Mutations in a minibinder against bacterial 6-carboxy-5,6,7,8-tetrahydropterin synthase

Target sequence: MKQYISRRVEIDLGHRVMDERFKCYSIHGHRASVHMTFEFSNQSEIGYCIDFKEIKRVGAQWIDDKFDHGFAANPKDKFVIEACQKTNSKYYLMSLNGKDNYCNPTAENISREIFLALEILFEDYPGLKIHRLRFYETPNCWIDTEVSSILPAERENFLSVRGEEVRQYAKEKGRLEYDIRKVK

Starting binder: GKLSYDGGDDAESALAFFEEAAENPDEVSEKDFLILQILFFKYQGEFSEEDRKRFRDFLRELERRQ

The two are predicted to dock like this:
Amino acid sequence: MKQYISRRVEIDLGHRVMDERFKCYSIHGHRASVHMTFEFSNQSEIGYCIDFKEIKRVGAQWIDDKFDHGFAANPKDKFVIEACQKTNSKYYLMSLNGKDNYCNPTAENISREIFLALEILFEDYPGLKIHRLRFYETPNCWIDTEVSSILPAERENFLSVRGEEVRQYAKEKGRLEYDIRKVK
Amino acid sequence: GKLSYDGGDDAESALAFFEEAAENPDEVSEKDFLILQILFFKYQGEFSEEDRKRFRDFLRELERRQ
Repeated sequence: MKQYISRRVEIDLGHRVMDERFKCYSIHGHRASVHMTFEFSNQSEIGYCIDFKEIKRVGAQWIDDKFDHGFAANPKDKFVIEACQKTNSKYYLMSLNGKDNYCNPTAENISREIFLALEILFEDYPGLKIHRLRFYETPNCWIDTEVSSILPAERENFLSVRGEEVRQYAKEKGRLEYDIRKVK
Repeated sequence: GKLSYDGGDDAESALAFFEEAAENPDEVSEKDFLILQILFFKYQGEFSEEDRKRFRDFLRELERRQ
């Protein structure tokens, strides 16, 4: 029987969607909640999910480092990128090149972006797999992303643009004292 | 345009730029508008309730002019 463990991360995020019908489009800023749900199979001798602290240390920290108190931007949105640079603001460039509008930082696209990043961050964790990413645009409105939400071409494009960066982040975090099976 | 955001990384610089823009609304370029929106997002928690309300209203007015 499958078991699931969840962790919430709250971020303050600004984002703007490019729409060629409008020259200037408002930046929307709000507090968003990101819920990561993992399928797991490995428990300690006393019954804890052995990877629970790693979900925080690696997964939650990556989300925090990339999005919290920052902006998500379409890479083609030169005006927002310049404004972020002039204000010394953190920004995250969406990984698409615009083929399927993945470049626009909508809740739908951000949810897929984070899901794909979490797959890579935890690819070397046996018995642990990202199952669902829930991105709350507001307390009453959220987007769920699961494996079936990702097309192969979308996964391939994300890997091409950002895969090495995400793997390097995971490598720098390493796997620390939380591997209880080594302690025994 | 002609408005002078000094690039300061604090609420005082944000306030100063908002005050200058409010005195010269016709001088607010598209880039200035984006800068004002970013500064409001970053620093609104450090503004007084009065300033937060008037700058939010000002940003709405600038948006209508687009």

The target site combines a helical face (F79 to T87), a loop (K23 to I27) and strand residues including G14, R16, G29 and F71. The binder meets it mainly through helix 2, whose L34, I38 and F41 cover largely nonpolar surface. All structures here are modeled, so every effect on binding is a prediction, not a measurement.

1. K31→Q with F33→Y is predicted to be tolerated, with little net change. Glutamine gives up the salt bridge to target E82 and most packing against F79, while tyrosine gains contact with target C24. These changes may offset each other. The starting design is kept.

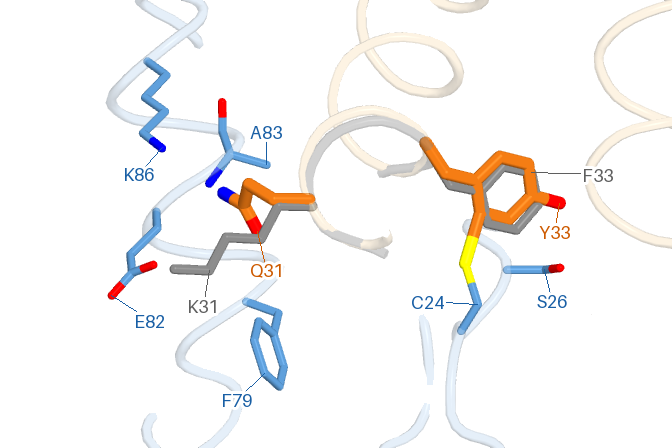
K31→Q and F33→Y near target C24, F79 and E82, with old side chains gray, new ones orange and target residues blue. In every panel, a dashed line is a polar contact in that particular model; the description keeps to bonds found in a majority of the models.

2. E30→D with L39→Y is predicted to diminish binding. The shorter aspartate loses target F79 and only grazes C24. Tyrosine meets target T87 as leucine did, but binder I35 leaves target A83. Reduced packing may explain the decline, and neither mutation is kept.

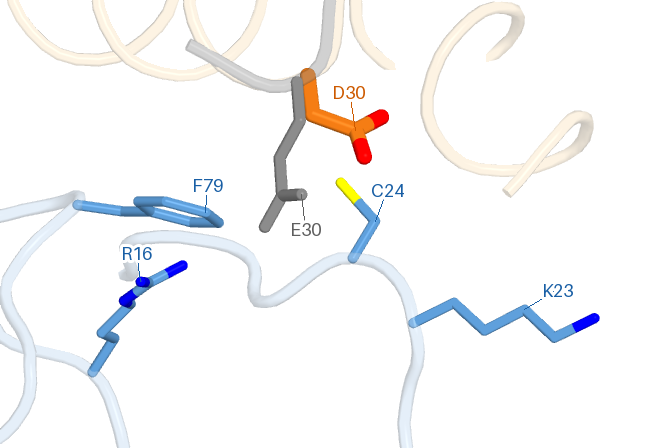
E30→D beside target K23, C24 and F79.

3. For E30→S with F41→D, the predicted effect is strongly negative. No reliable binding mode emerges. Binder F41 normally lies across target D12, L13, G14, G29 and F71, so aspartate would replace a broad nonpolar contact with a charge near another acid. Serine may also forfeit the packing at binder position 30.

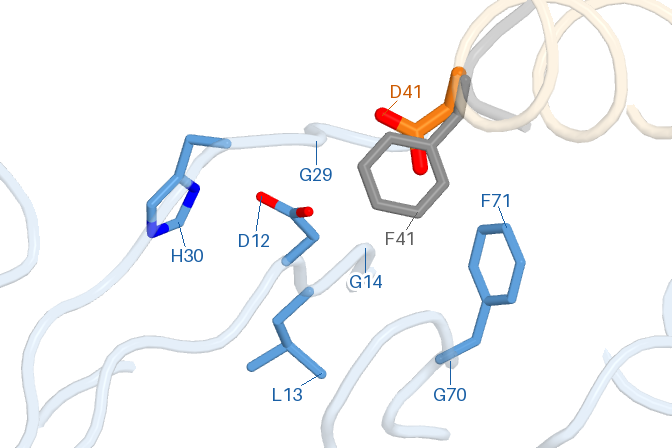
F41→D, overlaid on the earlier pose, near target D12, G29 and F71.

4. The variant with Y5→N and F41→L is expected to be a weaker binder. Asparagine loses the binder loop's contact with target T87. Leucine retains target G29 and F71 but no longer covers D12, L13 or G14, suggesting that hydrophobicity alone cannot replace the flat ring.

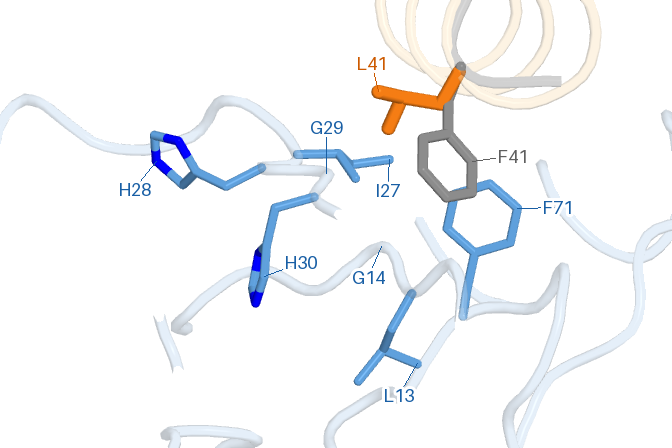
F41→L near target L13, G14, G29 and F71.

5. Q37→V with I38→Y is predicted to be highly damaging, leaving the binder's placement uncertain. Valine cannot reproduce glutamine's hydrogen bond to target S26. Tyrosine may be too large for the space isoleucine fills among target I27, F71, A83, C84 and T87.

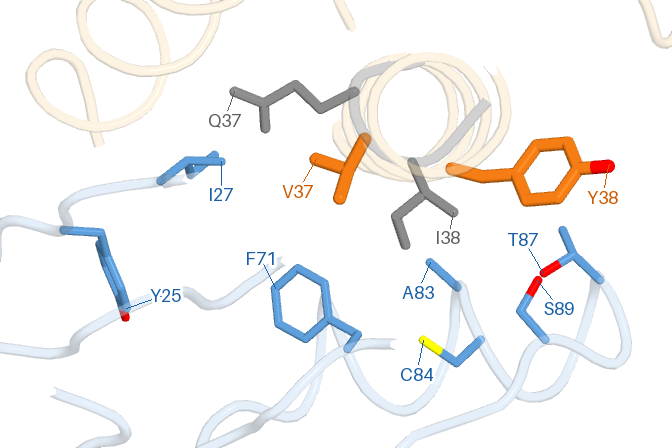
Q37→V and I38→Y among target I27, F71, C84 and T87.

6. Together, E30→Q, Q37→H and Q66→L are predicted to diminish binding. Binder position 30 loses its packing against target C24 and F79, and histidine drops the hydrogen bond to target S26. The terminal leucine merely brushes target C24, apparently too little to compensate.

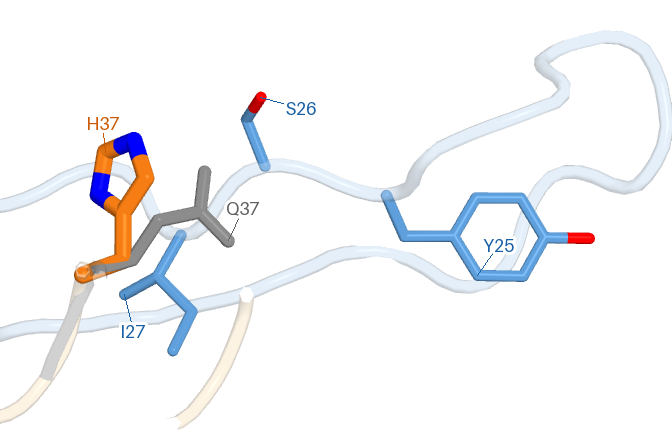
Q37→H beside target Y25, S26 and I27.

7. Y5→F with K31→L is predicted to boost binding greatly. Leucine sacrifices the salt bridge but lies against target F79, E82, A83 and K86, while phenylalanine reaches target K86 as well as T87. Broader nonpolar coverage of this helix probably outweighs the lost charge pair, although the mutations' contributions cannot be separated. This becomes the best design so far.

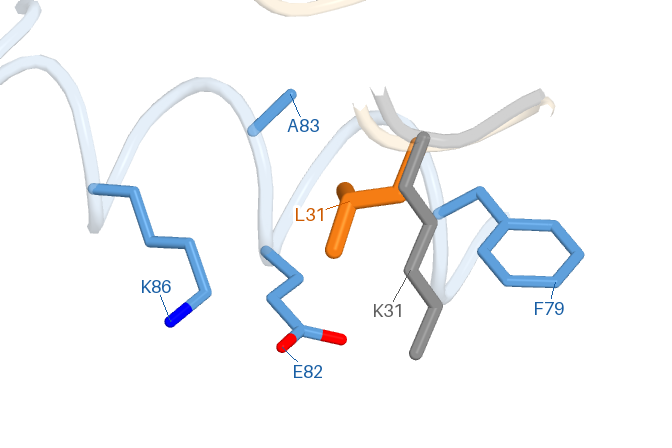
K31→L against target F79, E82, A83 and K86.

8. For I38→W, K42→V and E63→F, the predicted effect is strongly negative, and the complex cannot be modeled with confidence. Tryptophan may overcrowd the space beside target F71 and A83. The other mutations remove side chains that hydrogen-bond to target S26, S89 and the T87 backbone.

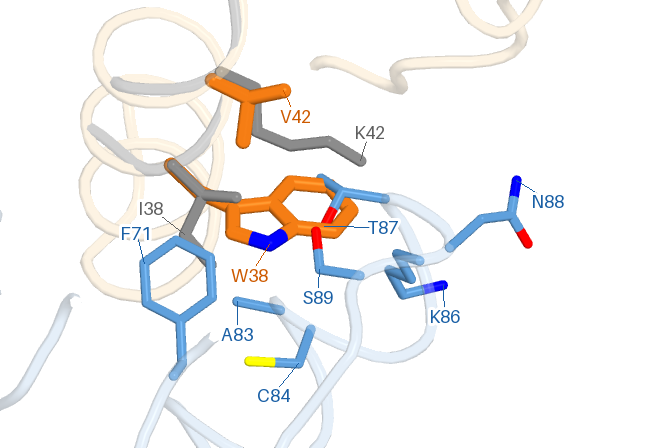
I38→W and K42→V, overlaid on the earlier pose, near target F71, A83, T87 and S89.

9. Q37→H with F41→K is expected to give a much weaker binder, with no dependable docking arrangement. In the best design so far, glutamine hydrogen-bonds to target S26 and the I27 backbone, and phenylalanine rests on target G29. Histidine may miss that geometry, while lysine would bring charge onto a nonpolar patch.

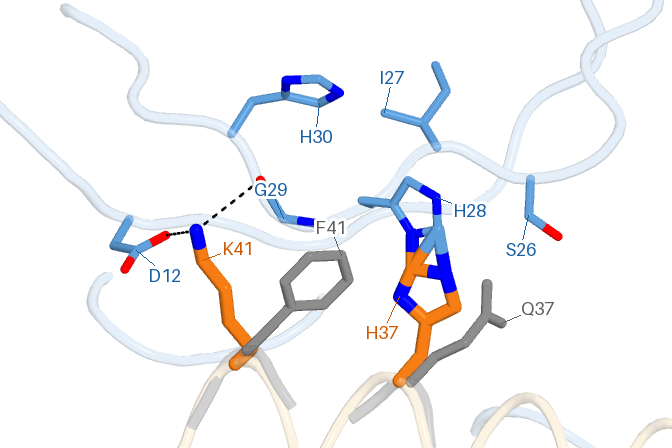
Q37→H and F41→K near target S26, I27 and G29.

10. Combining L34→N, L39→F and F41→Q is predicted to be severely damaging. Polar amides replace side chains that cover target R16, I27, F79, V80 and G29, and a bulkier ring replaces the leucine on target T87. Without a trustworthy model of the complex, the cause remains unresolved.

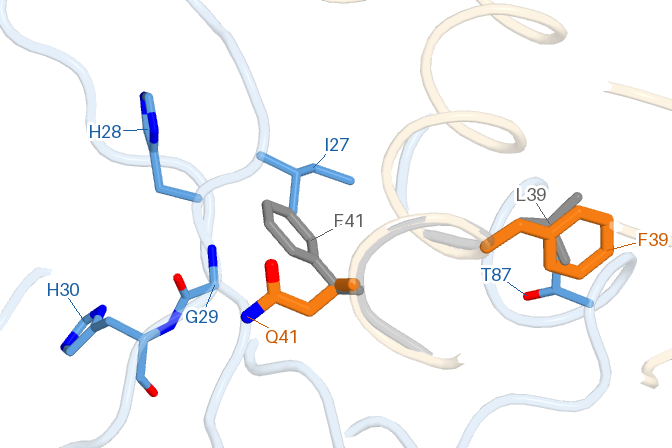
L39→F and F41→Q, overlaid on the earlier pose, near target G29 and T87.

11. L34→S with F55→W is predicted to be advantageous. Serine gives up target I27 and V80 but keeps F79 and hydrogen-bonds to R16. Binder Q37 now also bonds to target R16 and the Y25 backbone, suggesting that the smaller neighbor makes room for a polar network. Position 55, in binder helix 3, has no stable target contact before or after, but could contribute through the fold. Both mutations are carried forward.

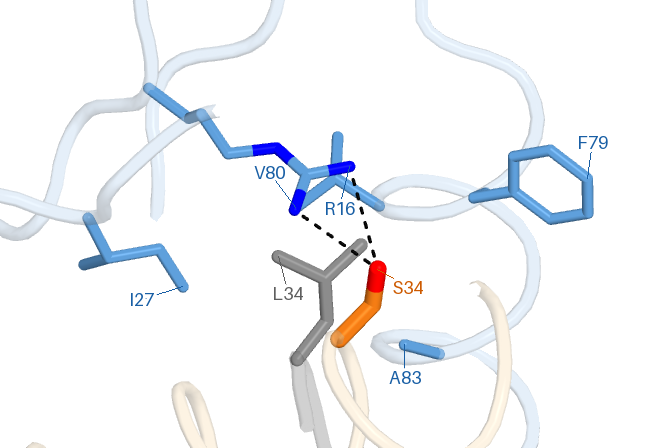
L34→S near target R16, I27, F79 and V80.

12. L31→H with S34→K is predicted to diminish binding sharply, and no clear binding mode remains. Lysine would put a long cationic side chain beside target R16, in place of serine's hydrogen bond. Histidine may also fit the target helix less well than leucine.

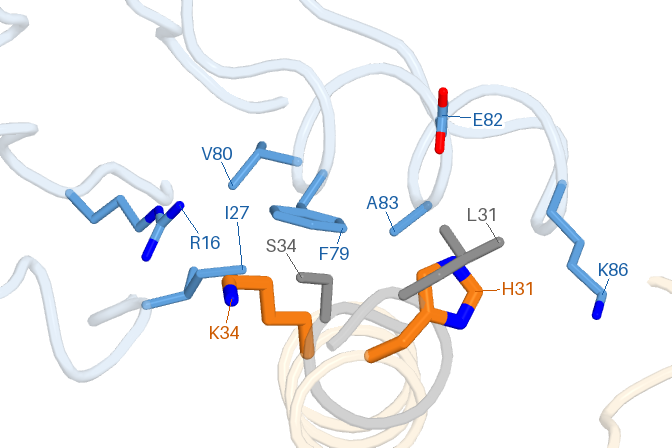
L31→H and S34→K near target R16, F79 and K86.

13. For I38→V, E63→M and Q66→N, the predicted effect is positive. Valine keeps target F71 and T87 but releases A83 and C84. Methionine rests against target S26, replacing glutamate's hydrogen bond there and losing C24, while asparagine retains target C24 but not K23. These mostly reduced contacts do not explain the gain. The variant becomes the best design so far.

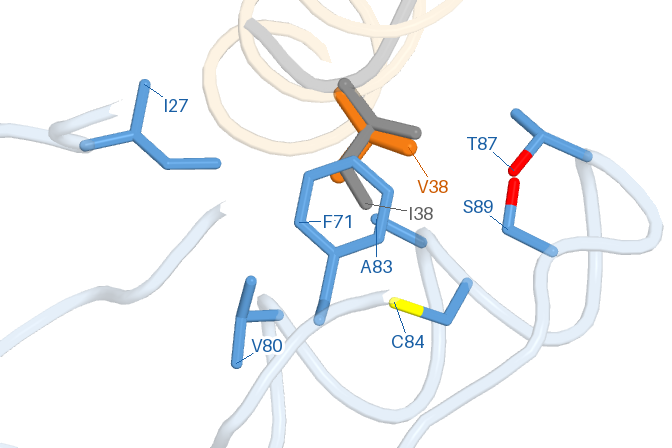
I38→V among target F71, A83, C84 and T87.

14. The variant with F33→K, L39→I and F41→W is expected to be a weaker binder. Tryptophan adds target D12 and H69, and isoleucine keeps target T87, but lysine loses target C24. Binder V38, M63 and N66 also lose contact with target T87, S26 and C24, respectively. The larger ring's reach apparently fails to offset these losses.

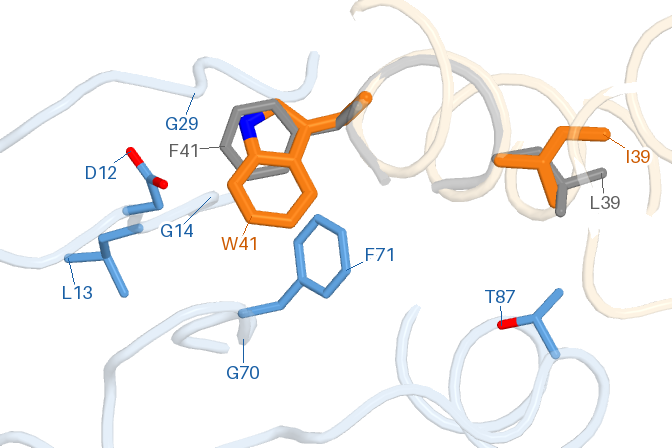
L39→I and F41→W near target D12, G29, F71 and T87.

15. L39→Q with N66→D is predicted to be damaging. Glutamine still meets target T87, while aspartate shifts from target C24 to K23. Binder K42 loses a hydrogen bond to the target N88 backbone, which may contribute.

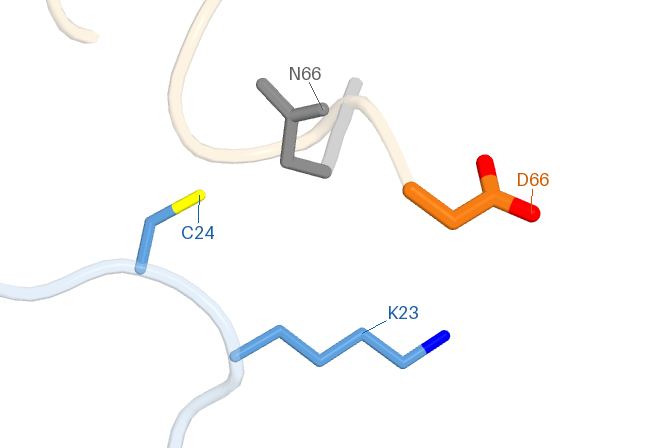
N66→D beside target K23 and C24.

16. L31→D, Q37→A and V38→I are predicted to diminish binding greatly. Aspartate puts a negative charge near target E82. Alanine removes the hydrogen bonds to target R16 and Y25, and binder S34 also disengages from target R16 and F79. Isoleucine regains target A83 and C84, but repulsion and the lost polar network probably dominate.

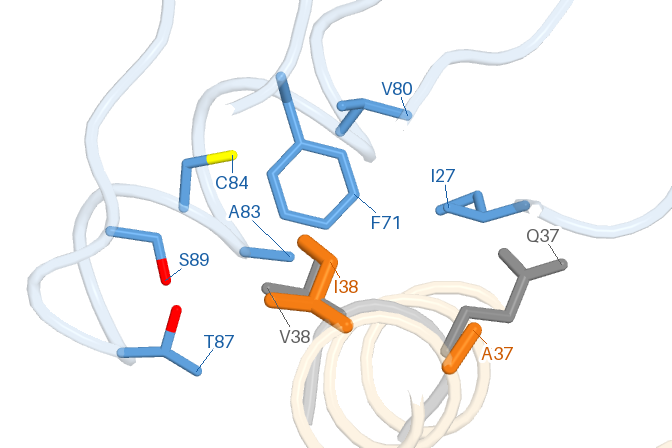
Q37→A and V38→I near target I27, F71, A83 and C84.

The best design overall comes from trial 13 and is expected to be a much stronger binder than the start, with a confidently modeled interface. It carries Y5→F, K31→L, L34→S, I38→V, F55→W, E63→M and Q66→N.

Final binder: GKLSFDGGDDAESALAFFEEAAENPDEVSELDFSILQVLFFKYQGEFSEEDRKRWRDFLRELMRRN

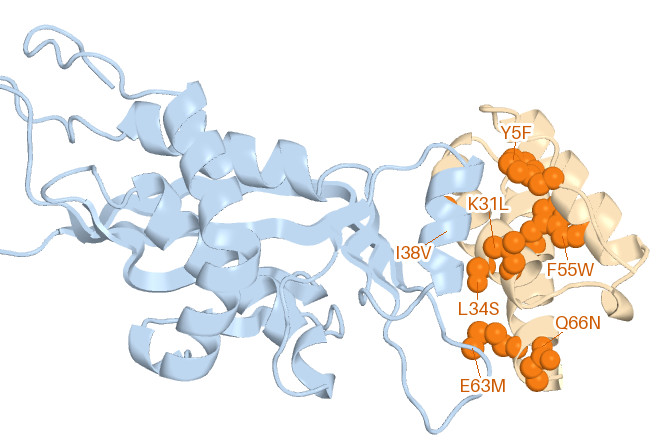
The final complex, with the target pale blue, the binder pale orange and mutated side chains as orange spheres.

Against this target, the predictions favor nonpolar packing around a compact polar network. Binder F5 and L31 cover the target helix, supported by I35 and L39. A modest aliphatic side chain at binder position 38 and phenylalanine at 41 suit the surface around target F71. Binder S34 and Q37 hydrogen-bond to target R16, binder K42 engages the backbone of target T87 and N88, and binder F33, M63 and N66 line the target loop at C24 and S26.

Because every trial combines mutations, individual preferences remain inferences. The predictions disfavor an acid at binder position 31, lysine at 34, replacement of Q37, aromatic bulk at 38, and polar or charged side chains at 41.